The target is a NusG family transcription termination/antitermination protein from Blautia.

Target sequence: MWYVMQVRTGTEENIRCQCQRLISSNVLERCFIPYYQQKKRFQGEWHIQERILFPGYVFLIAQNLECLSESLRKVIGMTRLLGTGEDIIPLSQEEVNLLLKLGKEEQLVAMSTGII

Starting nanobody binder, numbered sequentially along the chain: ELQLVESGGGLVQAGGSLTVSCAASGRSLAGLMAGWSRQAPGKERELVAVILYGSNTLYADTVKGRFTISRDNAKNTLYLQMNSLKPEDTAMYYCAATAKDPGGNTYWGQGTQVTVSG

Folding the sequences together gives this model.
């Protein structure tokens, strides 16, 4: 099950590290932040920079929402898990697939403005 | 079957605003995940914004704070309000939606061109 956690922008890596340190792998299978690559020409050469694709969000993979929610109480700086209305809802496989298609295809940085 | 048609693109000056629309037919957008991507010439398609199950919105870093995605279920239309436009926002803008059906088809529109002149 994929869940989306809202956090303060700029704290994403800190909170990912907290989740990895404080939550058992039996409860939290994976915690990750989607990145995109941006190529920039600098001093005549191409350099790759990675940036957070969705500022303010961290993605969680877990099987049991109740256990996940209880474990997340230890994490300082979490705002909420996303859902519909008041209910926490995991992403469907179709939603995961769309995000991966949109993000993965759009994450590759095109060549700089020096190419028309 | 879901069909998506974008409109509202055009030429706009840097710093200006523009709203693009994505009209859906054949089925309701209500309760579907839908969003916008864009592609500039010679570049890969990139994510712009998405609406998850009717309420939560995610924005790409490059547009957060400037663009607003919304959906009008009565008109079965997805919108992207673009403010503070930059020449770098010049692209073909595509809408997409994913039904919850088994098989998980993703539907794309044909795109609408947005050109931002400096």
């Amino acid at each position: 099950m994929w869940y989306v956690m809202q956090v303060r922008t700029g704290t994403e890596e800190n909170i990912r590290c907290q989740c990895q340190r404080l939550i058992s792998s039996n409860v939290l299978e994976r915690c990750f932040i989607p990145y995109y690559q941006q190529k920039k020409r600098f001093q005549g050469e191409w350099h790759i920079q990675e940036r957070i694709l969705f500022p303010g969000y961290v993605f969680l993979i877990a099987q049991n929402l109740e256990c996940l929610s209880e474990s997340l109480r230890k994490v300082i700086g979490m705002t909420r898990l996303l859902g519909t209305g008041e209910d926490i809802i995991p992403l469907s496989q179709e939603e995961v697939n769309l995000l991966l298609k949109l993000g993965k295809e759009e994450q590759l940085v095109a060549m700089s403005t020096g190419i028309i | 079957e879901l069909q998506l048609v974008e409109s509202g693109g055009g030429l706009v000056q840097a710093g200006g605003s523009l709203t693009v629309s994505c009209a859906a037919s054949g089925r309701s957008l209500a309760g579907l995940m839908a969003g916008w991507s864009r592609q500039a010439p010679g570049k890969e398609r990139e994510l712009v914004a998405v609406i998850l199950y009717g309420s939560n919105t995610l924005y790409a870093d490059t547009v957060k704070g400037r663009f607003t995605i919304s959906r009008d279920n009565a008109k079965n239309t997805l919108y992207l309000q673009m403010n503070s436009l930059k020449p770098e926002d010049t692209a073909m803008y595509y809408c997409a939606a994913t039904a919850k059906d088994p098989g998980g088809n993703t539907y794309w529109g044909q795109g609408t061109q947005v050109t931002v002149s400096g």

All structures and binding changes described here are computational predictions, not experimental observations.

The first design applies M33F+Y59F to the starting binder, which serves as the template. Met33 in CDR1 rests against Glu95, Leu98 and Leu99 on a target helix, while Tyr59 in CDR2 only grazes the target. If you make these swaps, predicted binding stays about the same, so the template is kept. Phe33 meets the same helix residues, Phe59 remains peripheral, and binder Tyr53 gains a hydrogen bond to the backbone of target Leu91. The helix seems to accept either hydrophobic side chain at position 33.

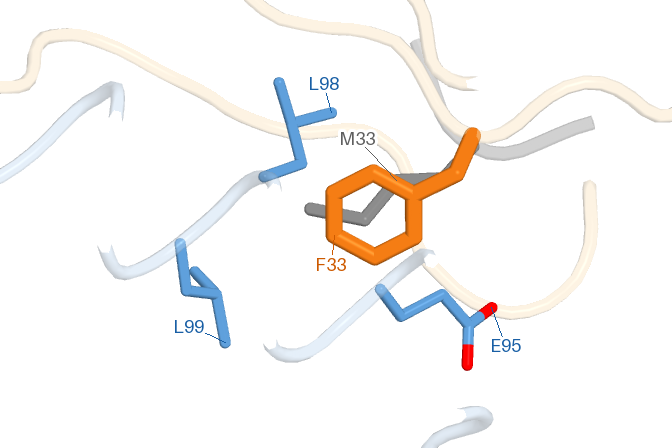
M33F beside target Glu95, Leu98 and Leu99, with the old side chain in gray, the new one in orange and target residues in blue. Dashes in these pictures mark polar contacts in a single prediction; the description keeps to bonds found in a majority of the models.

Y53F+S55T alters CDR2, where Tyr53 lies against target Glu95 and Ser55 brushes target Gly83. The computed verdict is essentially unchanged binding, and neither swap is retained. Phe53 lies against target Ile89, Pro90 and Leu91, Thr55 still makes little contact, and binder Thr98 leaves target Glu94. In this setting the tyrosine hydroxyl appears dispensable.

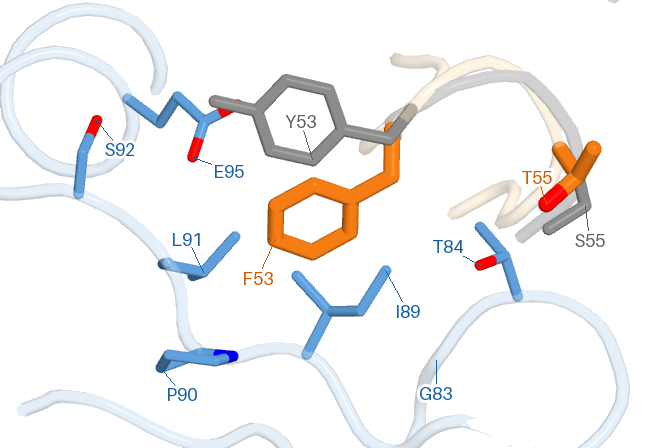
Y53F+S55T among target residues including Gly83, Ile89, Pro90, Leu91 and Glu95.

T98H replaces a CDR3 threonine that sits against Glu94 of the target helix. The variant's predicted affinity sinks below the template's, so Thr98 stays. No reliable bound arrangement emerges, leaving no contacts to explain the loss. One possibility is that the histidine ring is too bulky this close to the helix.

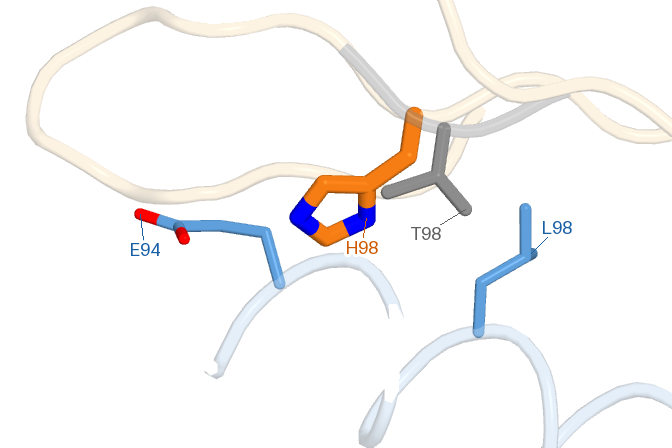
T98H beside target Glu94 and Leu98.

G54E+N56H changes CDR2 at Gly54, which has no stable contact, and Asn56, which touches target Leu82 and hydrogen-bonds to target Arg80 and the Gly83 backbone. Relative to the template, the pair makes the modelled interaction far stronger, and this design becomes the template.

Glu54 rests on target Thr84, while His56 lies against target Tyr57 and Leu82 and hydrogen-bonds to that tyrosine. Binder Thr57 loses its backbone bond to the same tyrosine. At target Glu95, binder Tyr53 gives way to Thr98 and Lys100, the latter forming a salt bridge. Histidine may suit its site by combining a flat ring with polar nitrogens, but neither swap can be credited alone.

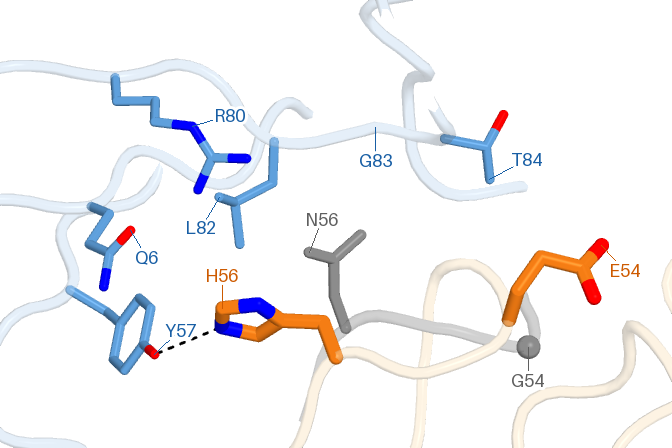
G54E+N56H among target residues including Tyr57, Arg80, Leu82 and Thr84.

H56F+K100R replaces that histidine, along with the CDR3 lysine paired with target Glu95. Prediction places the design below the template, and it is set aside. Phe56 still touches target Tyr57 and Leu82 but cannot supply the hydrogen bond. Arg100 finds no lasting partner, and binder Gly103 loses a backbone hydrogen bond to target Glu94. Lost polar contacts in either loop could account for the decline.

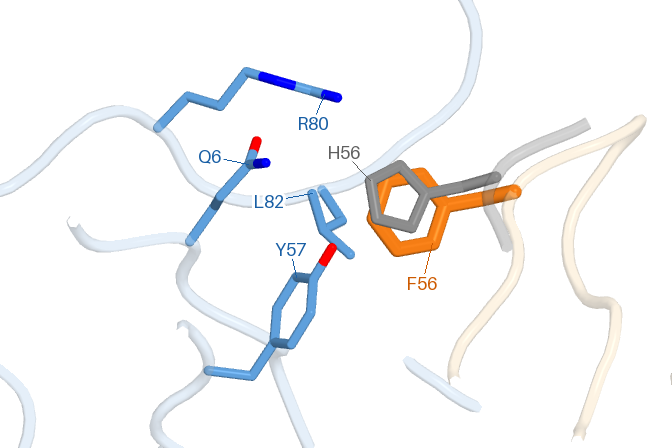
H56F beside target Gln6, Tyr57, Arg80 and Leu82.

Y53M+L58S alters two CDR2 side chains. In the current template, Tyr53 nestles among target Val4, Leu82, Gly83, Ile89 and Leu91 and hydrogen-bonds to the Ile89 backbone, while Leu58 lies against target Phe54 and Tyr57. Within the binder, this change sharply decreases predicted affinity and is discarded. The complex cannot be modelled with confidence, but removing a ring from one hydrophobic patch and putting a small polar residue at another plausibly weakens both.

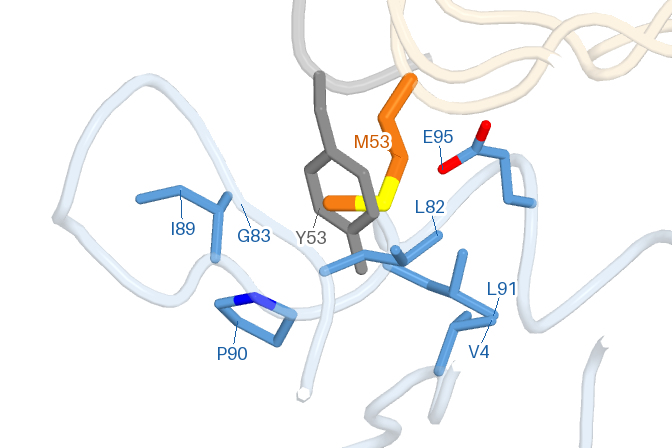
Y53M among target residues including Val4, Leu82, Gly83, Ile89 and Leu91.

Y59V shrinks a CDR2 residue that only skims target Leu53, Phe54 and Pro55. If you make this swap, predicted binding goes up, and Val59 enters the template. The valine is just as peripheral as the tyrosine. Elsewhere, binder Lys100 loses its hold on target Glu95, and binder Gly103 its backbone bond to target Glu94. The contacts do not explain the gain.

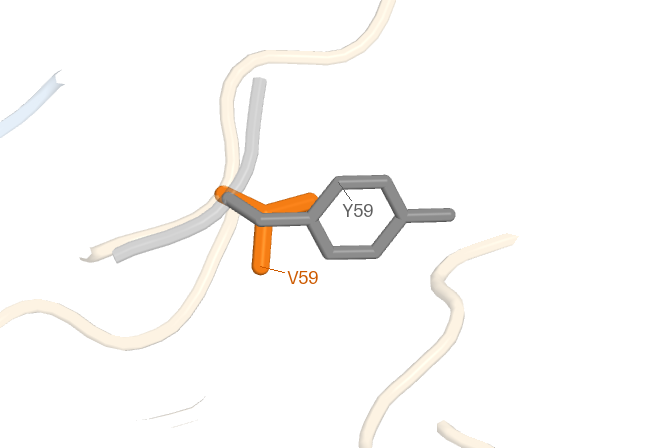
Y59V, with no target residue near enough to be drawn.

L58M exchanges the branched side chain facing target Phe54 and Tyr57 for a more flexible one. The verdict is roughly unchanged predicted binding, so the template keeps Leu58. Methionine meets the same aromatic rings, suggesting that either of these similarly sized hydrophobic residues can cover the patch.

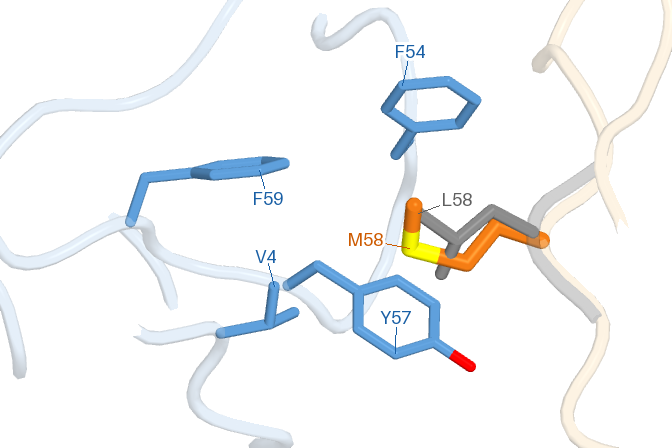
L58M beside target Val4, Phe54, Tyr57 and Phe59.

Y53Q+G104R replaces the tyrosine lodged among target Leu82, Ile89 and their neighbors, plus a CDR3 glycine at the fringe of target Glu94. The variant's computed affinity falls below that of the template, which is retained. Gln53 preserves contact with target Ile89, including the hydrogen bond, and adds a backbone bond to target Glu95, but loses the ring's other packing. Arg104 has no settled partner, although binder Lys100 and Asn105 now touch target Glu94. Hydrogen bonding may be a poor substitute for the ring's broad surface, though the arginine could also contribute.

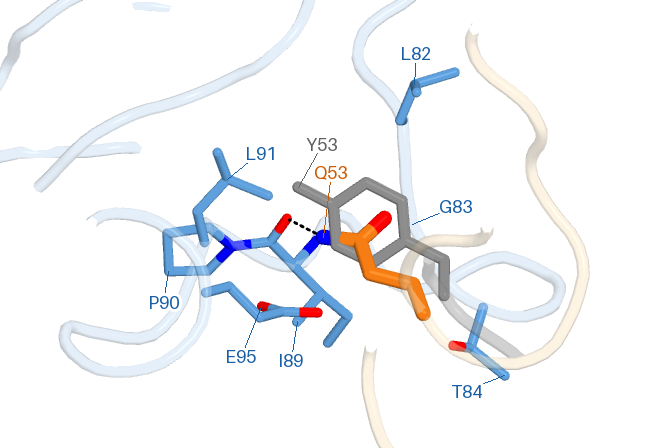
Y53Q among target residues including Leu82, Ile89, Leu91 and Glu95.

A97W+T106F puts aromatic side chains into CDR3, where Ala97 scarcely reaches target Leu98 and Thr106 touches target Lys101. Relative to the template, the predicted interaction is weaker, and both swaps are dropped. Trp97 makes little contact despite its size. Phe106 spreads across target Asn97, Leu98 and Lys101, and binder Gly104 gains a backbone bond to that asparagine. These added contacts leave the loss unexplained, though the extra bulk might strain the loop.

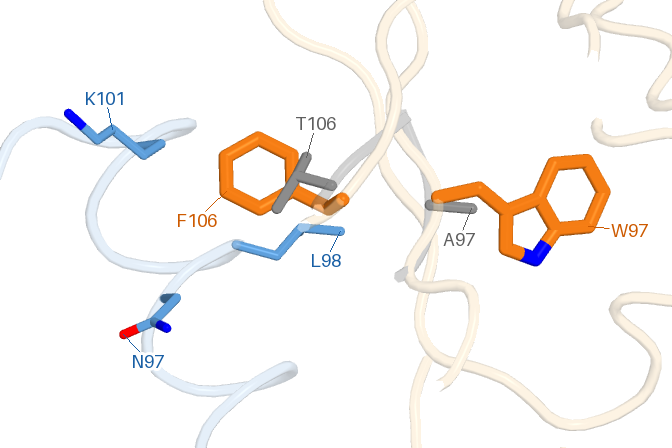
A97W+T106F beside target Asn97, Leu98 and Lys101.

G35S+G104D gives side chains to Gly35 in CDR1 and Gly104 in CDR3, which lightly touch target Leu102 and Glu94, respectively. Computation places this design far below the template, and it is not kept. Ser35 only grazes target Leu98, Asp104 sits near target Ser92 and Glu94, and the binder's framework residues Ser37 and Glu44 lose contact with target Leu102 and Lys104. Repulsion between Asp104 and the target glutamate is one plausible cause, and a polar serine beside the helix leucines is another.

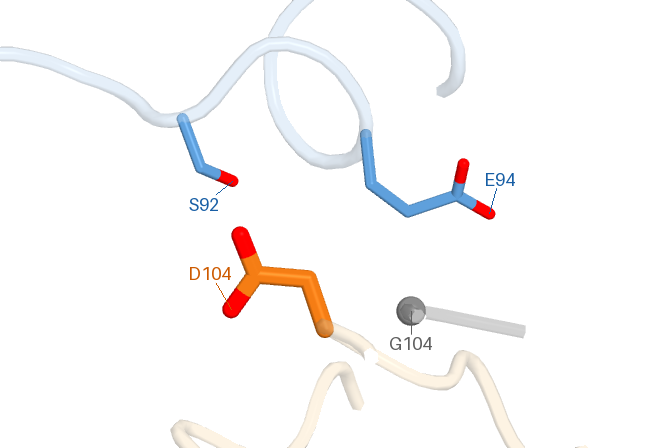
G104D beside target Ser92 and Glu94.

Y53M+L58I replaces the tyrosine bonded to the target's Ile89 backbone and the leucine against target Phe54 and Tyr57. The change greatly decreases the binder's expected affinity, so the template stands. Met53 touches target Leu82, Gly83 and Ile89 but loses Val4, Leu91 and the hydrogen bond. Ile58 keeps the leucine's partners. This points toward the missing tyrosine, although isoleucine's different branching may carry its own cost.

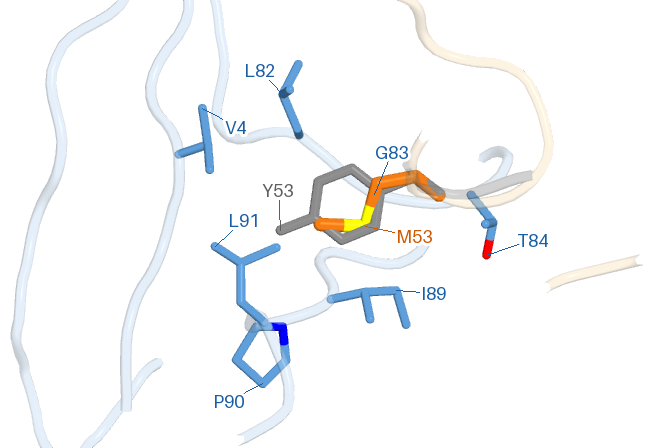
Y53M with nearby target residues including Val4, Leu82, Ile89 and Leu91.

G35A+V50A enlarges one binder residue and trims another near target Leu102, which Gly35 brushes and Val50 of CDR2 presses against. If you make both swaps, modelled binding stays about level, and the template is unchanged. Ala35 reaches target Leu98, while Ala50 hardly touches target Leu99. Framework contacts also rearrange, with binder Glu44 trading target Lys104 for a salt bridge to Lys101. Gains and losses may simply cancel.

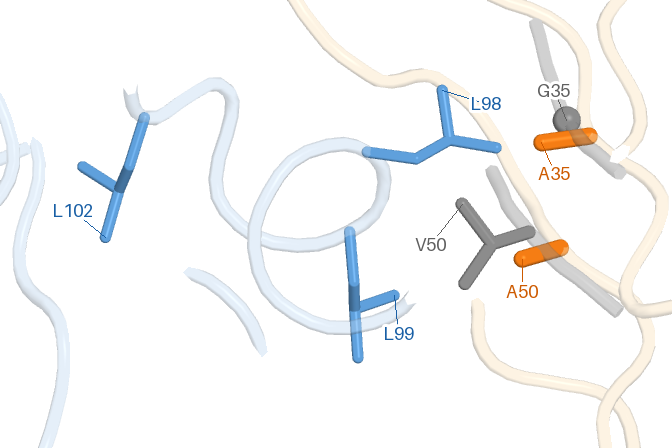
G35A+V50A beside target Leu98, Leu99 and Leu102.

L58M+V59Y+A96V+K100R spans CDR2 and CDR3. Leu58 covers target Phe54 and Tyr57, Val59 is peripheral, Ala96 just reaches target Leu98 and Leu102, and Lys100 now lacks a stable partner. The computed verdict is improved binding, and all four swaps pass into the template.

Met58 keeps the aromatic contacts, and the restored Tyr59 remains peripheral. Val96 settles against target Leu98, while Arg100 forms a salt bridge with target Glu95 and a hydrogen bond to the target's Pro90 backbone. Since L58M alone is about neutral and V59Y reverses a favorable swap, the CDR3 pair is the likelier source of the gain, though neither is isolated. Arg100 makes no such contacts in H56F+K100R, so its role seems to depend on its surroundings.

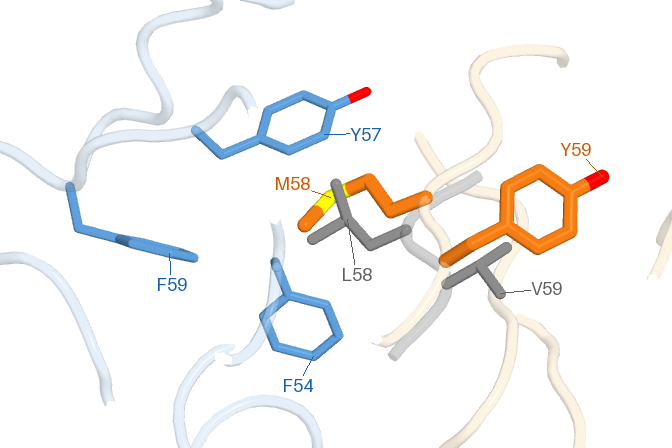
L58M+V59Y beside target Phe54, Tyr57 and Phe59.

M58Y+V96N+R100K+G104H changes the methionine on the target's aromatic patch, the valine on target Leu98, the arginine bridging to target Glu95 and the glycine near target Glu94. The variant's predicted affinity drops far below the template's, and the swaps are rejected. With no dependable structure, the cause is uncertain. Tyrosine may crowd the patch, and polar asparagine is probably a poor partner for leucine.

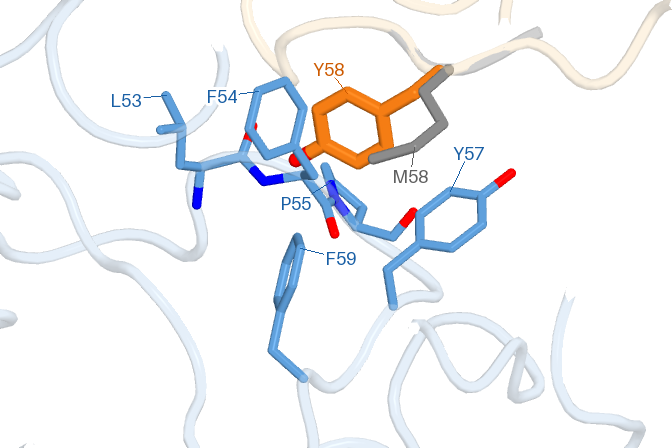
M58Y laid onto the template's pose, with target Leu53, Phe54, Pro55, Tyr57 and Phe59.

V50E+L52I+Y59D+G104R alters binder residues that make only glancing contact: Val50 with target Leu99, Leu52 with target Leu91, Tyr59 with target Leu53 to Pro55, and Gly104 with target Glu94. Relative to the template, the computed interaction is much weaker, so none is carried forward. No trustworthy placement on the target is found. New acidic groups beside hydrophobic surfaces may be responsible, since shielding an unpaired charge from water is costly.

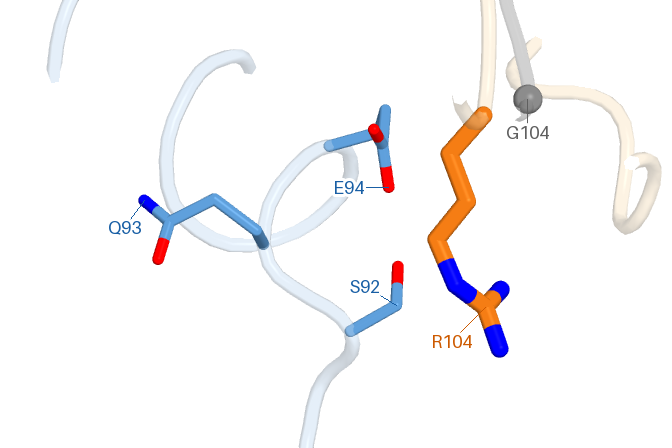
G104R laid onto the template's pose, with target Ser92, Gln93 and Glu94.

H56F+T98V removes polar groups while roughly preserving shape. Binder His56 touches target Tyr57 and Leu82 and now hydrogen-bonds to both Tyr57 and Arg80, while binder Thr98 lies against target Glu94 and Glu95. Prediction ranks the design far below the template, which is kept. The binder shifts on the target: Phe56 touches target Arg80 and Leu82 without hydrogen bonds, and binder Thr57 loses its backbone bond to target Tyr57. Val98 keeps the threonine's partners and adds target Leu98. Both designs containing H56F fare worse, suggesting that histidine's polar ring matters, though neither tests it alone.

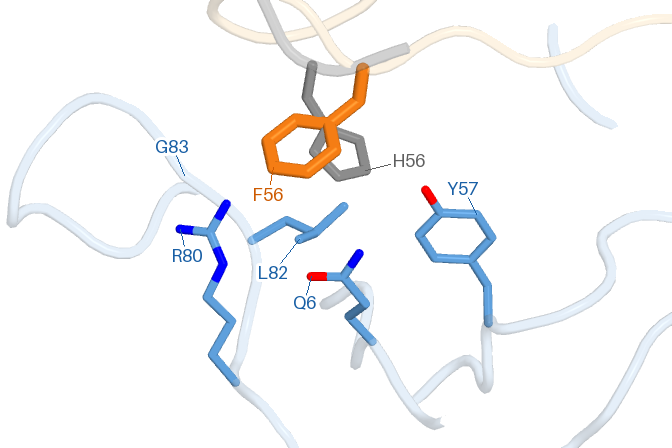
H56F beside target Gln6, Tyr57, Arg80, Leu82 and Gly83.

The best design overall differs from the start by G54E+N56H+L58M+A96V+K100R. It has a confidently modelled interface and is predicted to bind far better than the starting nanobody.

Final sequence: ELQLVESGGGLVQAGGSLTVSCAASGRSLAGLMAGWSRQAPGKERELVAVILYESHTMYADTVKGRFTISRDNAKNTLYLQMNSLKPEDTAMYYCVATARDPGGNTYWGQGTQVTVSG

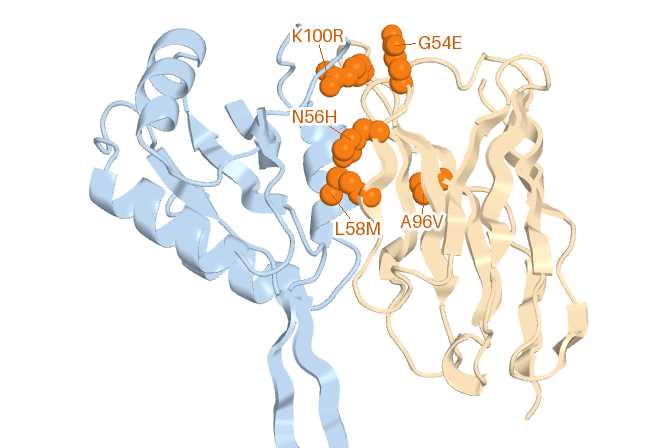
The final complex, with the target in pale blue, the binder in pale orange and side chains that differ from the start as orange spheres.

Against this target, the predictions favor a CDR2 that combines hydrophobic packing with hydrogen bonds. That means an aromatic ring at position 53, where tyrosine also bonds to the target's Ile89 backbone, and histidine at 56 beside target Tyr57 and Arg80, accompanied by Glu54. Leucine or methionine at 58 suits target Phe54 and Tyr57. Framework residues Asp61 and Lys64, never varied here, extend the interface to target Tyr36, Arg51 and Pro55.

Along the target helix, the favored binder has a hydrophobic residue at 33, compact side chains such as Val96 and Thr98, and Arg100 placed to pair with target Glu95. The predictions argue against histidine at 98. Less certainly, because the swaps come in combinations, they also disfavor losing the ring at 53 or the hydrogen bonds at 56, adding aromatic bulk at 97 and 106, replacing Gly104 with a charged residue, and setting polar or acidic side chains against the target's hydrophobic patches.